The target is a YecA family protein from Neisseriaceae.

Target sequence: MTPQQTIAQLLNAHAAEGAAMRDDEVQAYLTAWASGPDDITDNLPQISADIIGDSPLNDEDKARVGQAVSAWAEELRQAWAQKQPPALLLHEYDNGEPDYFSWCNAYLYALDTTPTDWFAAIDDEEFEDLFYPLMALGGIYEEDDVLSDLDDSEIRSLQDEVPHAVRDIHAYWHAVKNKPQTVRREGAKTGRNDPCPCGSGKKYKACCGRN

Starting binder sequence: SDPGDEILASDVDDDGNLYLLVRDPDGEYFHIIRRADGTVERILVRDRREYARIVLRVFGLGQLEDRFLFRR

The predicted pose of the binder on its target:
Amino acid sequence: MTPQQTIAQLLNAHAAEGAAMRDDEVQAYLTAWASGPDDITDNLPQISADIIGDSPLNDEDKARVGQAVSAWAEELRQAWAQKQPPALLLHEYDNGEPDYFSWCNAYLYALDTTPTDWFAAIDDEEFEDLFYPLMALGGIYEEDDVLSDLDDSEIRSLQDEVPHAVRDIHAYWHAVKNKPQTVRREGAKTGRNDPCPCGSGKKYKACCGRN
Amino acid sequence: SDPGDEILASDVDDDGNLYLLVRDPDGEYFHIIRRADGTVERILVRDRREYARIVLRVFGLGQLEDRFLFRR
């Protein structure tokens, strides 16, 4: 069995009950981890625990999940290193439409679990803007409000952007990780979360610090 | 925040200024800044892109996770 098939066999029924990640969500979660600066191997116990969640697996099946996660992470690492990343693993709704919500939401969830806070480590608006398709499709808006009302054309355009956004995020981190030493830019005298000195009432990073 | 606002994210800086992202009862989003000197600003969030930028730049995804972004 492939790592993906093992995850699906052990977890997909529990994911339907909200207890675990589903195999598509695991691919997204591991894809984000693989792109960033934190080593999956060094964090494998926590990654495996996050994927399993509250699932009532026995110790043997938890070990099988851990082994599948490790093997799948290595496959992803190799595919990305060869510049041949796999297609997004997408489930379909009953009407046949692709489930980008689950995939994008799991990708974003990974950013909350990694030891490095990506947006603290990288103060770059172009990097931040890469995440818009993931955020728009991944459920950062309240259901049933005006900000969540995307028409079908907008949704399809964002869906088409997701693979490109993921590749660009990965490429950004690759460039950062391969530099001999990160140039330490003196932080702005104003902290990112401080009120902007312009008097707009926004945090500095959301106003004058957004360049 | 006003009565009836749903608080989606909050953060306090080293100077004691409070930052909020809220959804009001009419479904509109606001960025609120309550300064240490007692002044309060309530800023309408105009569109989807501005909302996403505020989340990433001001609060971070981790501050919103438990409310709507990362769990079903």

Every structure and effect described here is predicted, and none rests on a binding measurement.

Round 1 applies p.Asp13Ala/p.Leu56Phe/p.Leu69Ala to the starting binder. Leu56, in helix 1, packs against target Phe119, Glu128 and Met135, while Asp13 and Leu69 only graze the target. The variant is predicted to be less able to bind. No reliable pose emerges, and the three effects cannot be separated.

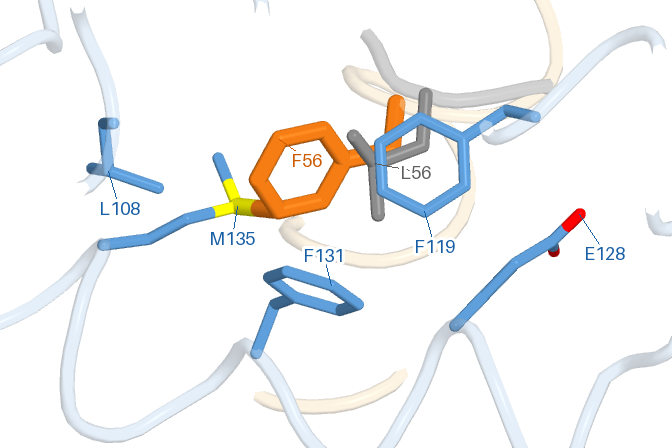
Substitution p.Leu56Phe near target Phe119, Glu128 and Met135, with the old side chain gray, the new one orange and target residues blue. The close-ups each come from a single predicted structure, whose polar contacts are dashed; the discussion ignores those that don't recur across predictions.

Round 2 tests p.Asp13Ile in strand 1, where aspartate brushes target Asn193. The model expects essentially unaltered binding. Isoleucine finds no lasting partner, suggesting that this position contributes little. The starting design remains the running best.

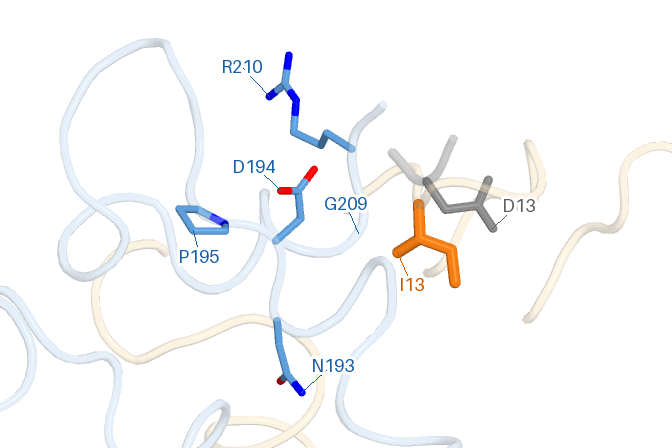
Substitution p.Asp13Ile near target Asn193, Asp194 and Pro195.

Round 3 makes p.Ala52Glu in helix 1, where alanine rests on target Met135. The binder is predicted to bind more loosely, and its placement becomes uncertain. A larger, charged side chain probably fits poorly against this nonpolar surface.

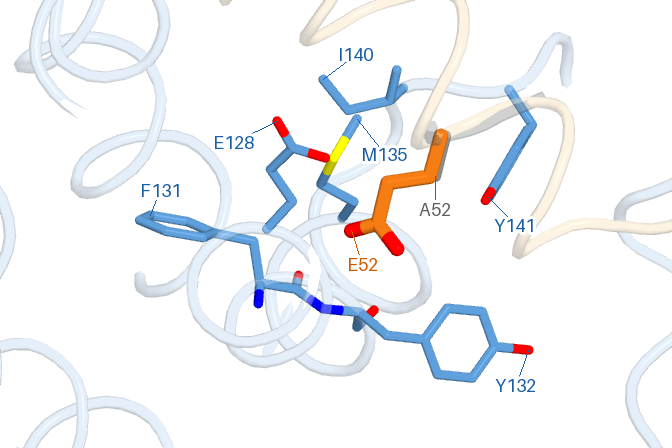
Substitution p.Ala52Glu among target Phe131, Tyr132 and Met135.

Round 4 introduces p.Asp47Ile just before helix 1, where aspartate lightly touches target Leu147. This is expected to leave the binder far less able to bind, with no dependable pose. Aspartate often caps the start of a helix, so the cost may lie in the binder's own structure.

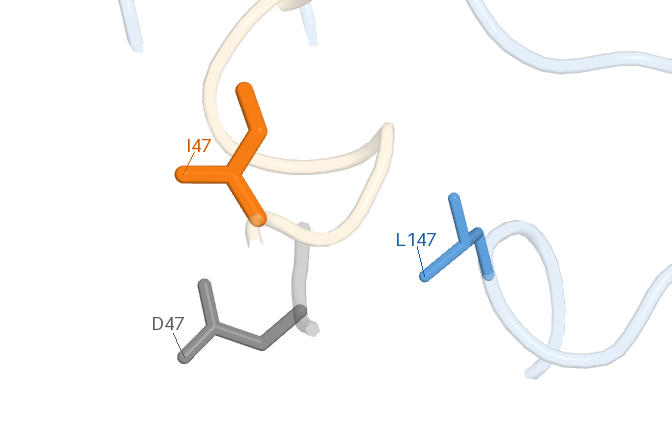
Substitution p.Asp47Ile beside target Leu147, with the variant laid onto the earlier pose.

Round 5 combines p.Arg23Lys/p.Gln63Tyr/p.Phe68Arg. Arg23, in strand 2, forms a salt bridge with target Asp145; Gln63, in helix 2, has no stable contact; and Phe68, in the tail, lies against target Ile140. Expected binding is about the same, and the set is not kept. The bridge and the Phe68 contact disappear, but in a shifted pose binder Leu64 packs on Ile140, perhaps compensating.

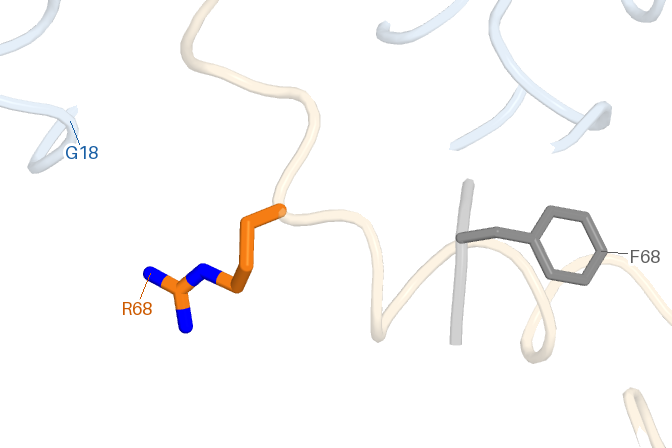
Substitution p.Phe68Arg with target Gly18, the old binder laid onto the new pose.

Round 6 tests p.Leu64Trp in helix 2, where the starting design's leucine makes no consistent contact. The binder is predicted to bind tighter, and this becomes the running best. Tryptophan packs on target Ile140, plausibly because its broad ring reaches nonpolar surface that leucine tends to miss. The pose also adjusts: binder Arg67 gains hydrogen bonds to target Asn105 and the backbones of Ile140 and Tyr141, although a few helix 1 contacts lapse.

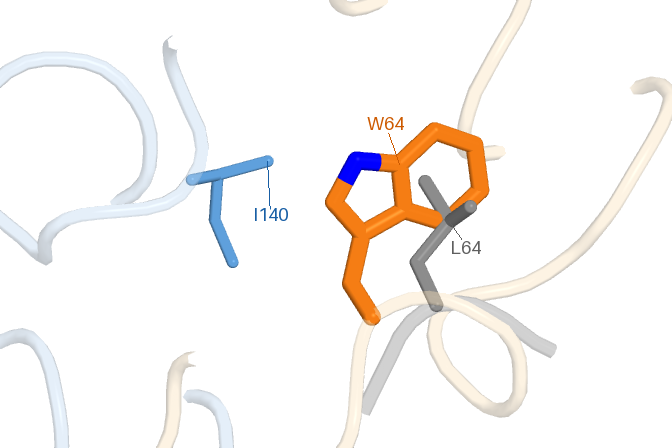
Substitution p.Leu64Trp beside target Ile140.

Round 7 makes p.Asp47Met, replacing the aspartate that skims target Leu147. The variant is modelled as less able to bind. Methionine makes no closer contact with Leu147. Both nonpolar replacements thus fare poorly, consistent with a helix-capping role for aspartate.

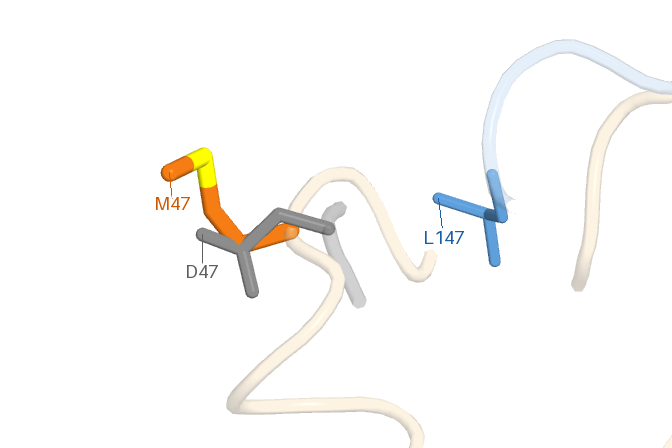
Substitution p.Asp47Met beside target Leu147.

Round 8 introduces p.Gly62Asn in helix 2, where the glycine backbone hydrogen-bonds to target Asp112. The model expects improved binding, and Asn62 joins Trp64 in the running best. The pose moves and asparagine only brushes Asp112 in this prediction, so the contacts do not explain the gain.

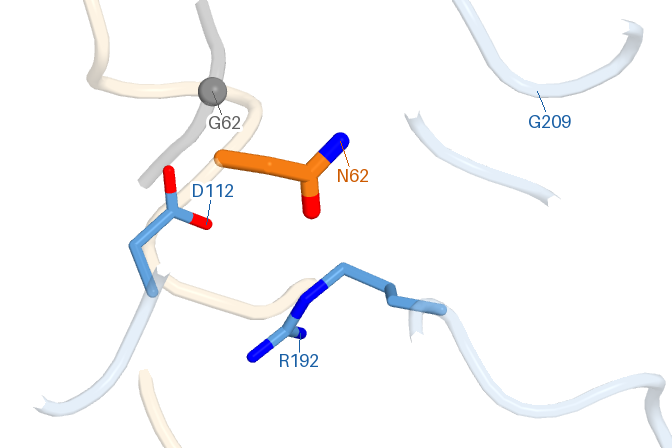
Substitution p.Gly62Asn near target Asp112, Arg192 and Gly209.

Round 9 tests p.Tyr51Lys in helix 1, where the tyrosine ring lies against target Tyr141 and Leu147. The binder is expected to bind much more loosely. Lysine still touches Tyr141 and forms salt bridges with target Glu142 and Glu143, but the pose shifts and packing on target Leu147 and Leu150 is lost. Exposed charge pairs appear to be a poor exchange for aromatic packing.

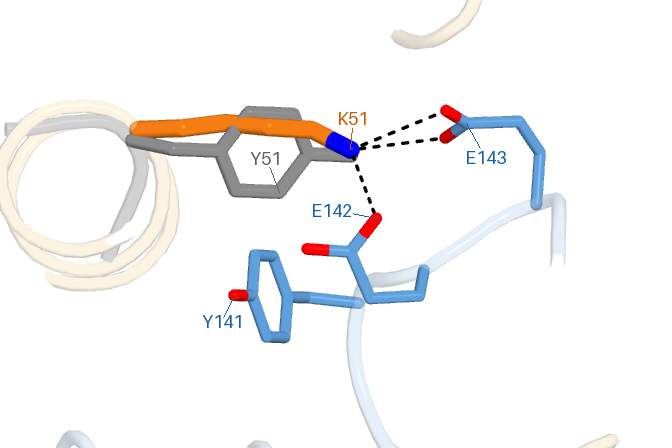
Substitution p.Tyr51Lys near target Tyr141, Glu142 and Glu143, with the old binder laid onto the new pose.

Round 10 makes p.Arg67Trp in helix 2. Arginine forms a salt bridge with target Glu142 and hydrogen bonds with Asn105 and the Ile140 backbone. The substitution is predicted to leave the binder far less able to bind. Tryptophan settles against target Gly139 and Ile140 but keeps none of those polar links, suggesting that the site needs a flexible, positive side chain.

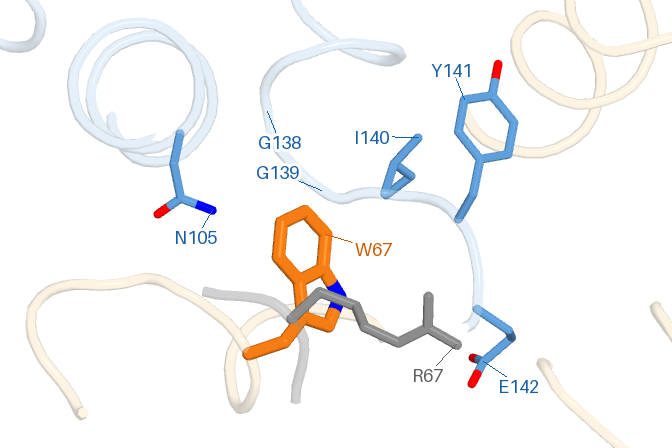
Substitution p.Arg67Trp near target Asn105, Gly139, Ile140 and Glu142.

Round 11 combines p.Asp11Tyr/p.Arg67Lys/p.Phe70Trp. Asp11, in strand 1, has no steady partner in the running best, Arg67 pairs with target Glu142, and the tail's Phe70 nestles among target Met21, Glu25, Ala106 and Tyr109. The model expects little change in binding, and the set is not kept. Tyr11 reaches target Asn193 and Lys203, and Lys67 preserves the salt bridge, but Trp70 packs only on Tyr109. Gains and losses may cancel.

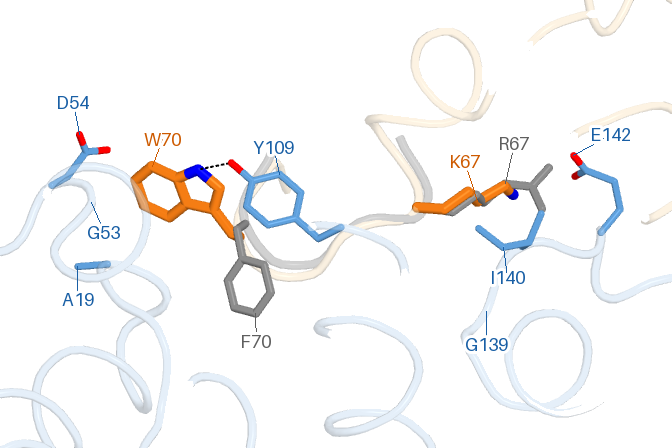
Substitutions p.Phe70Trp and p.Arg67Lys near target Tyr109, Ile140 and Glu142.

Round 12 tests p.Arg72Gln at the binder's C-terminus, which lacks a persistent contact. The binder is predicted to bind more loosely. Glutamine hydrogen-bonds to target Tyr93, but the tail rearranges: binder Leu69 leaves target Phe101, and Phe70 leaves target Met21 and Glu25. That displaced packing may outweigh the new bond.

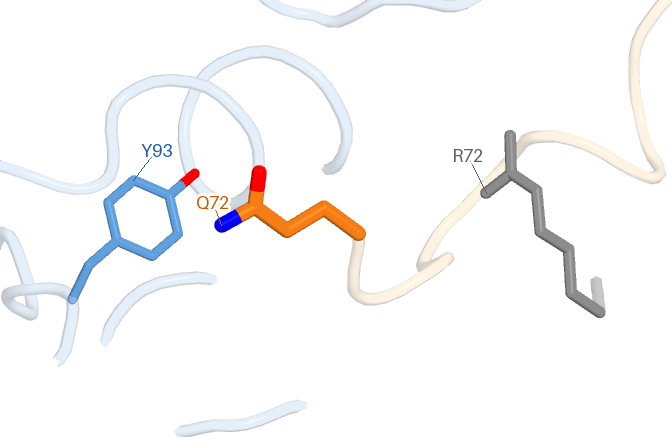
Substitution p.Arg72Gln beside target Tyr93, with the old binder laid onto the new pose.

Round 13 applies p.Phe59Asp/p.Glu65Ala/p.Arg72Gln. Neither Phe59, in helix 1, nor Arg72 has a regular target partner, and Glu65, in helix 2, sits near the like-charged target Asp112. The variant is computed to be far less able to bind. Asp59 finds no partner, Ala65 and Gln72 make only glancing contacts, and binder Arg48 loses its hold on target Tyr141. Removing Phe59 might disturb the binder's core, but that substitution is not tested alone.

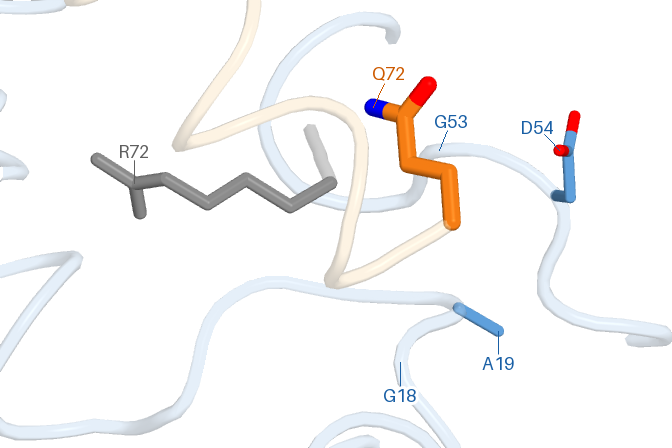
Substitution p.Arg72Gln near target Gly18, Ala19 and Asp54, with the old binder laid onto the new pose.

Round 14 makes p.Arg53Lys in helix 1, where arginine lies along target Glu125 and Glu128 and pairs with Asp129. Expected binding is about unaltered, so the running best stands. Lysine keeps the Asp129 salt bridge, suggesting that either positive residue serves this acidic patch.

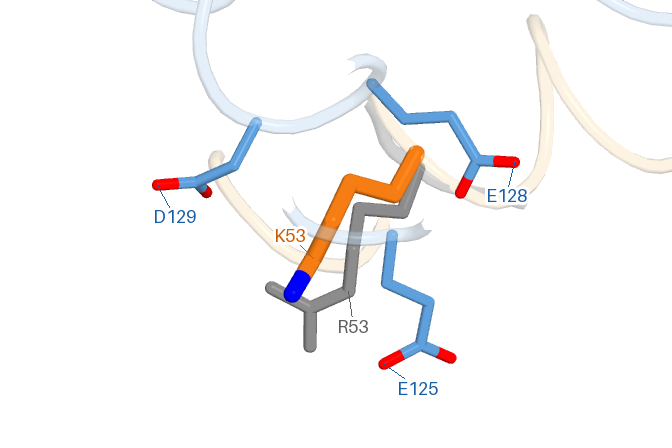
Substitution p.Arg53Lys near target Glu125, Glu128 and Asp129.

Round 15 combines p.Leu8Arg/p.Asp11Tyr/p.Arg67Lys. Leu8 and Asp11, both in strand 1, have no lasting contacts, while Arg67 bridges to target Glu142. The binder is expected to bind tighter, and all three substitutions enter the running best. Arg8 and Lys67 both pair with Glu142, and Tyr11 packs on target Arg192. Compared with round 11, this variant has Arg8 and retains Phe70, and either difference could account for the better result.

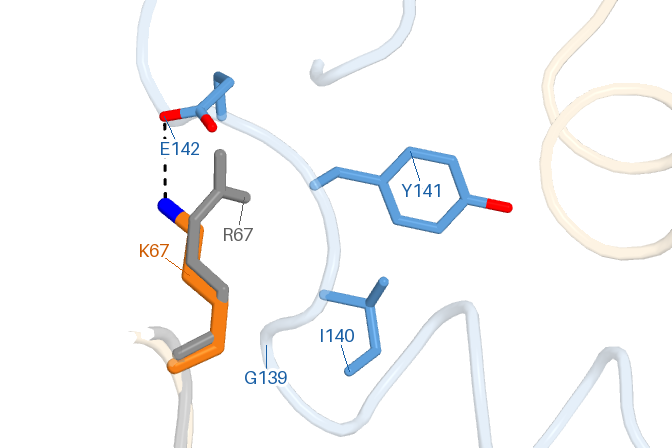
Substitution p.Arg67Lys near target Ile140, Tyr141 and Glu142.

Round 16 applies p.Val12Glu/p.Gln63Asp/p.Phe68His. Val12, in strand 1, and Gln63, in helix 2, hold no steady contacts, whereas Phe68 now rests on target Leu108 and Tyr109. The variant is predicted to be far less able to bind. Glu12 remains unpartnered and Asp63 pairs with target Arg210, but His68 gives up the ring's packing, and binder Leu61 loses target Met135. Lost nonpolar contact is a plausible cause, though no single substitution can be blamed.

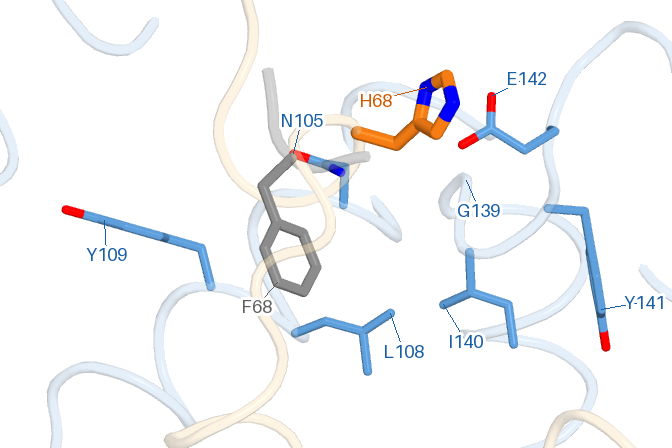
Substitution p.Phe68His near target Asn105, Leu108, Tyr109 and Glu142.

The best design overall comes from round 15 and carries p.Leu8Arg/p.Asp11Tyr/p.Gly62Asn/p.Leu64Trp/p.Arg67Lys. It is predicted to bind far better than the starting design, with a confidently modelled interface.

Final binder sequence: SDPGDEIRASYVDDDGNLYLLVRDPDGEYFHIIRRADGTVERILVRDRREYARIVLRVFGLNQWEDKFLFRR

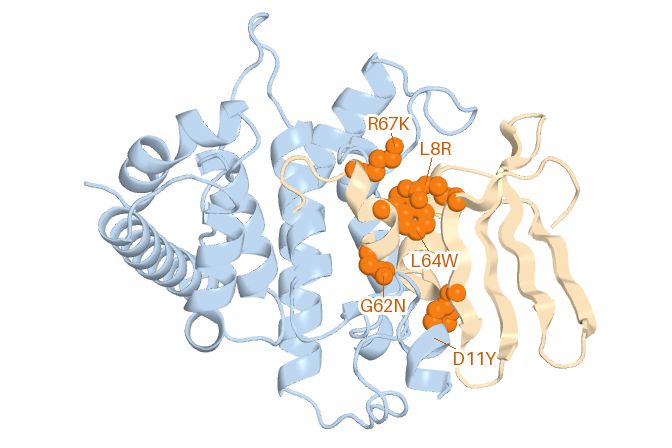
The whole final complex, with the target pale blue, the binder pale orange and side chains that differ from the start as orange spheres.

For this target, the predictions favor a nonpolar center bordered by positive charges. Binder Ala52, Val55, Leu56 and Leu61 cover target Met135 and its neighbors, with a small residue apparently suiting position 52. Aromatic rings at 51 and 64 pack around target Ile140, while binder Arg48 and Tyr29 engage the same loop around Leu147. In the tail, Phe68, Leu69 and Phe70 cover the surface around target Phe101, Leu108 and Tyr109. Positive side chains at binder positions 8 and 67 meet target Glu142, and those at 53 and 57 meet Glu125, Glu128 and Asp129.

The predictions also favor Asn62, whose backbone bonds to target Asp112 in the final model, and keeping Asp47 and Arg72 despite their scant direct contact. They argue against glutamate at 52, trading the ring at 51 for a charge, replacing the charge at 67 with a bulky ring, and gaining a polar contact at the expense of established packing.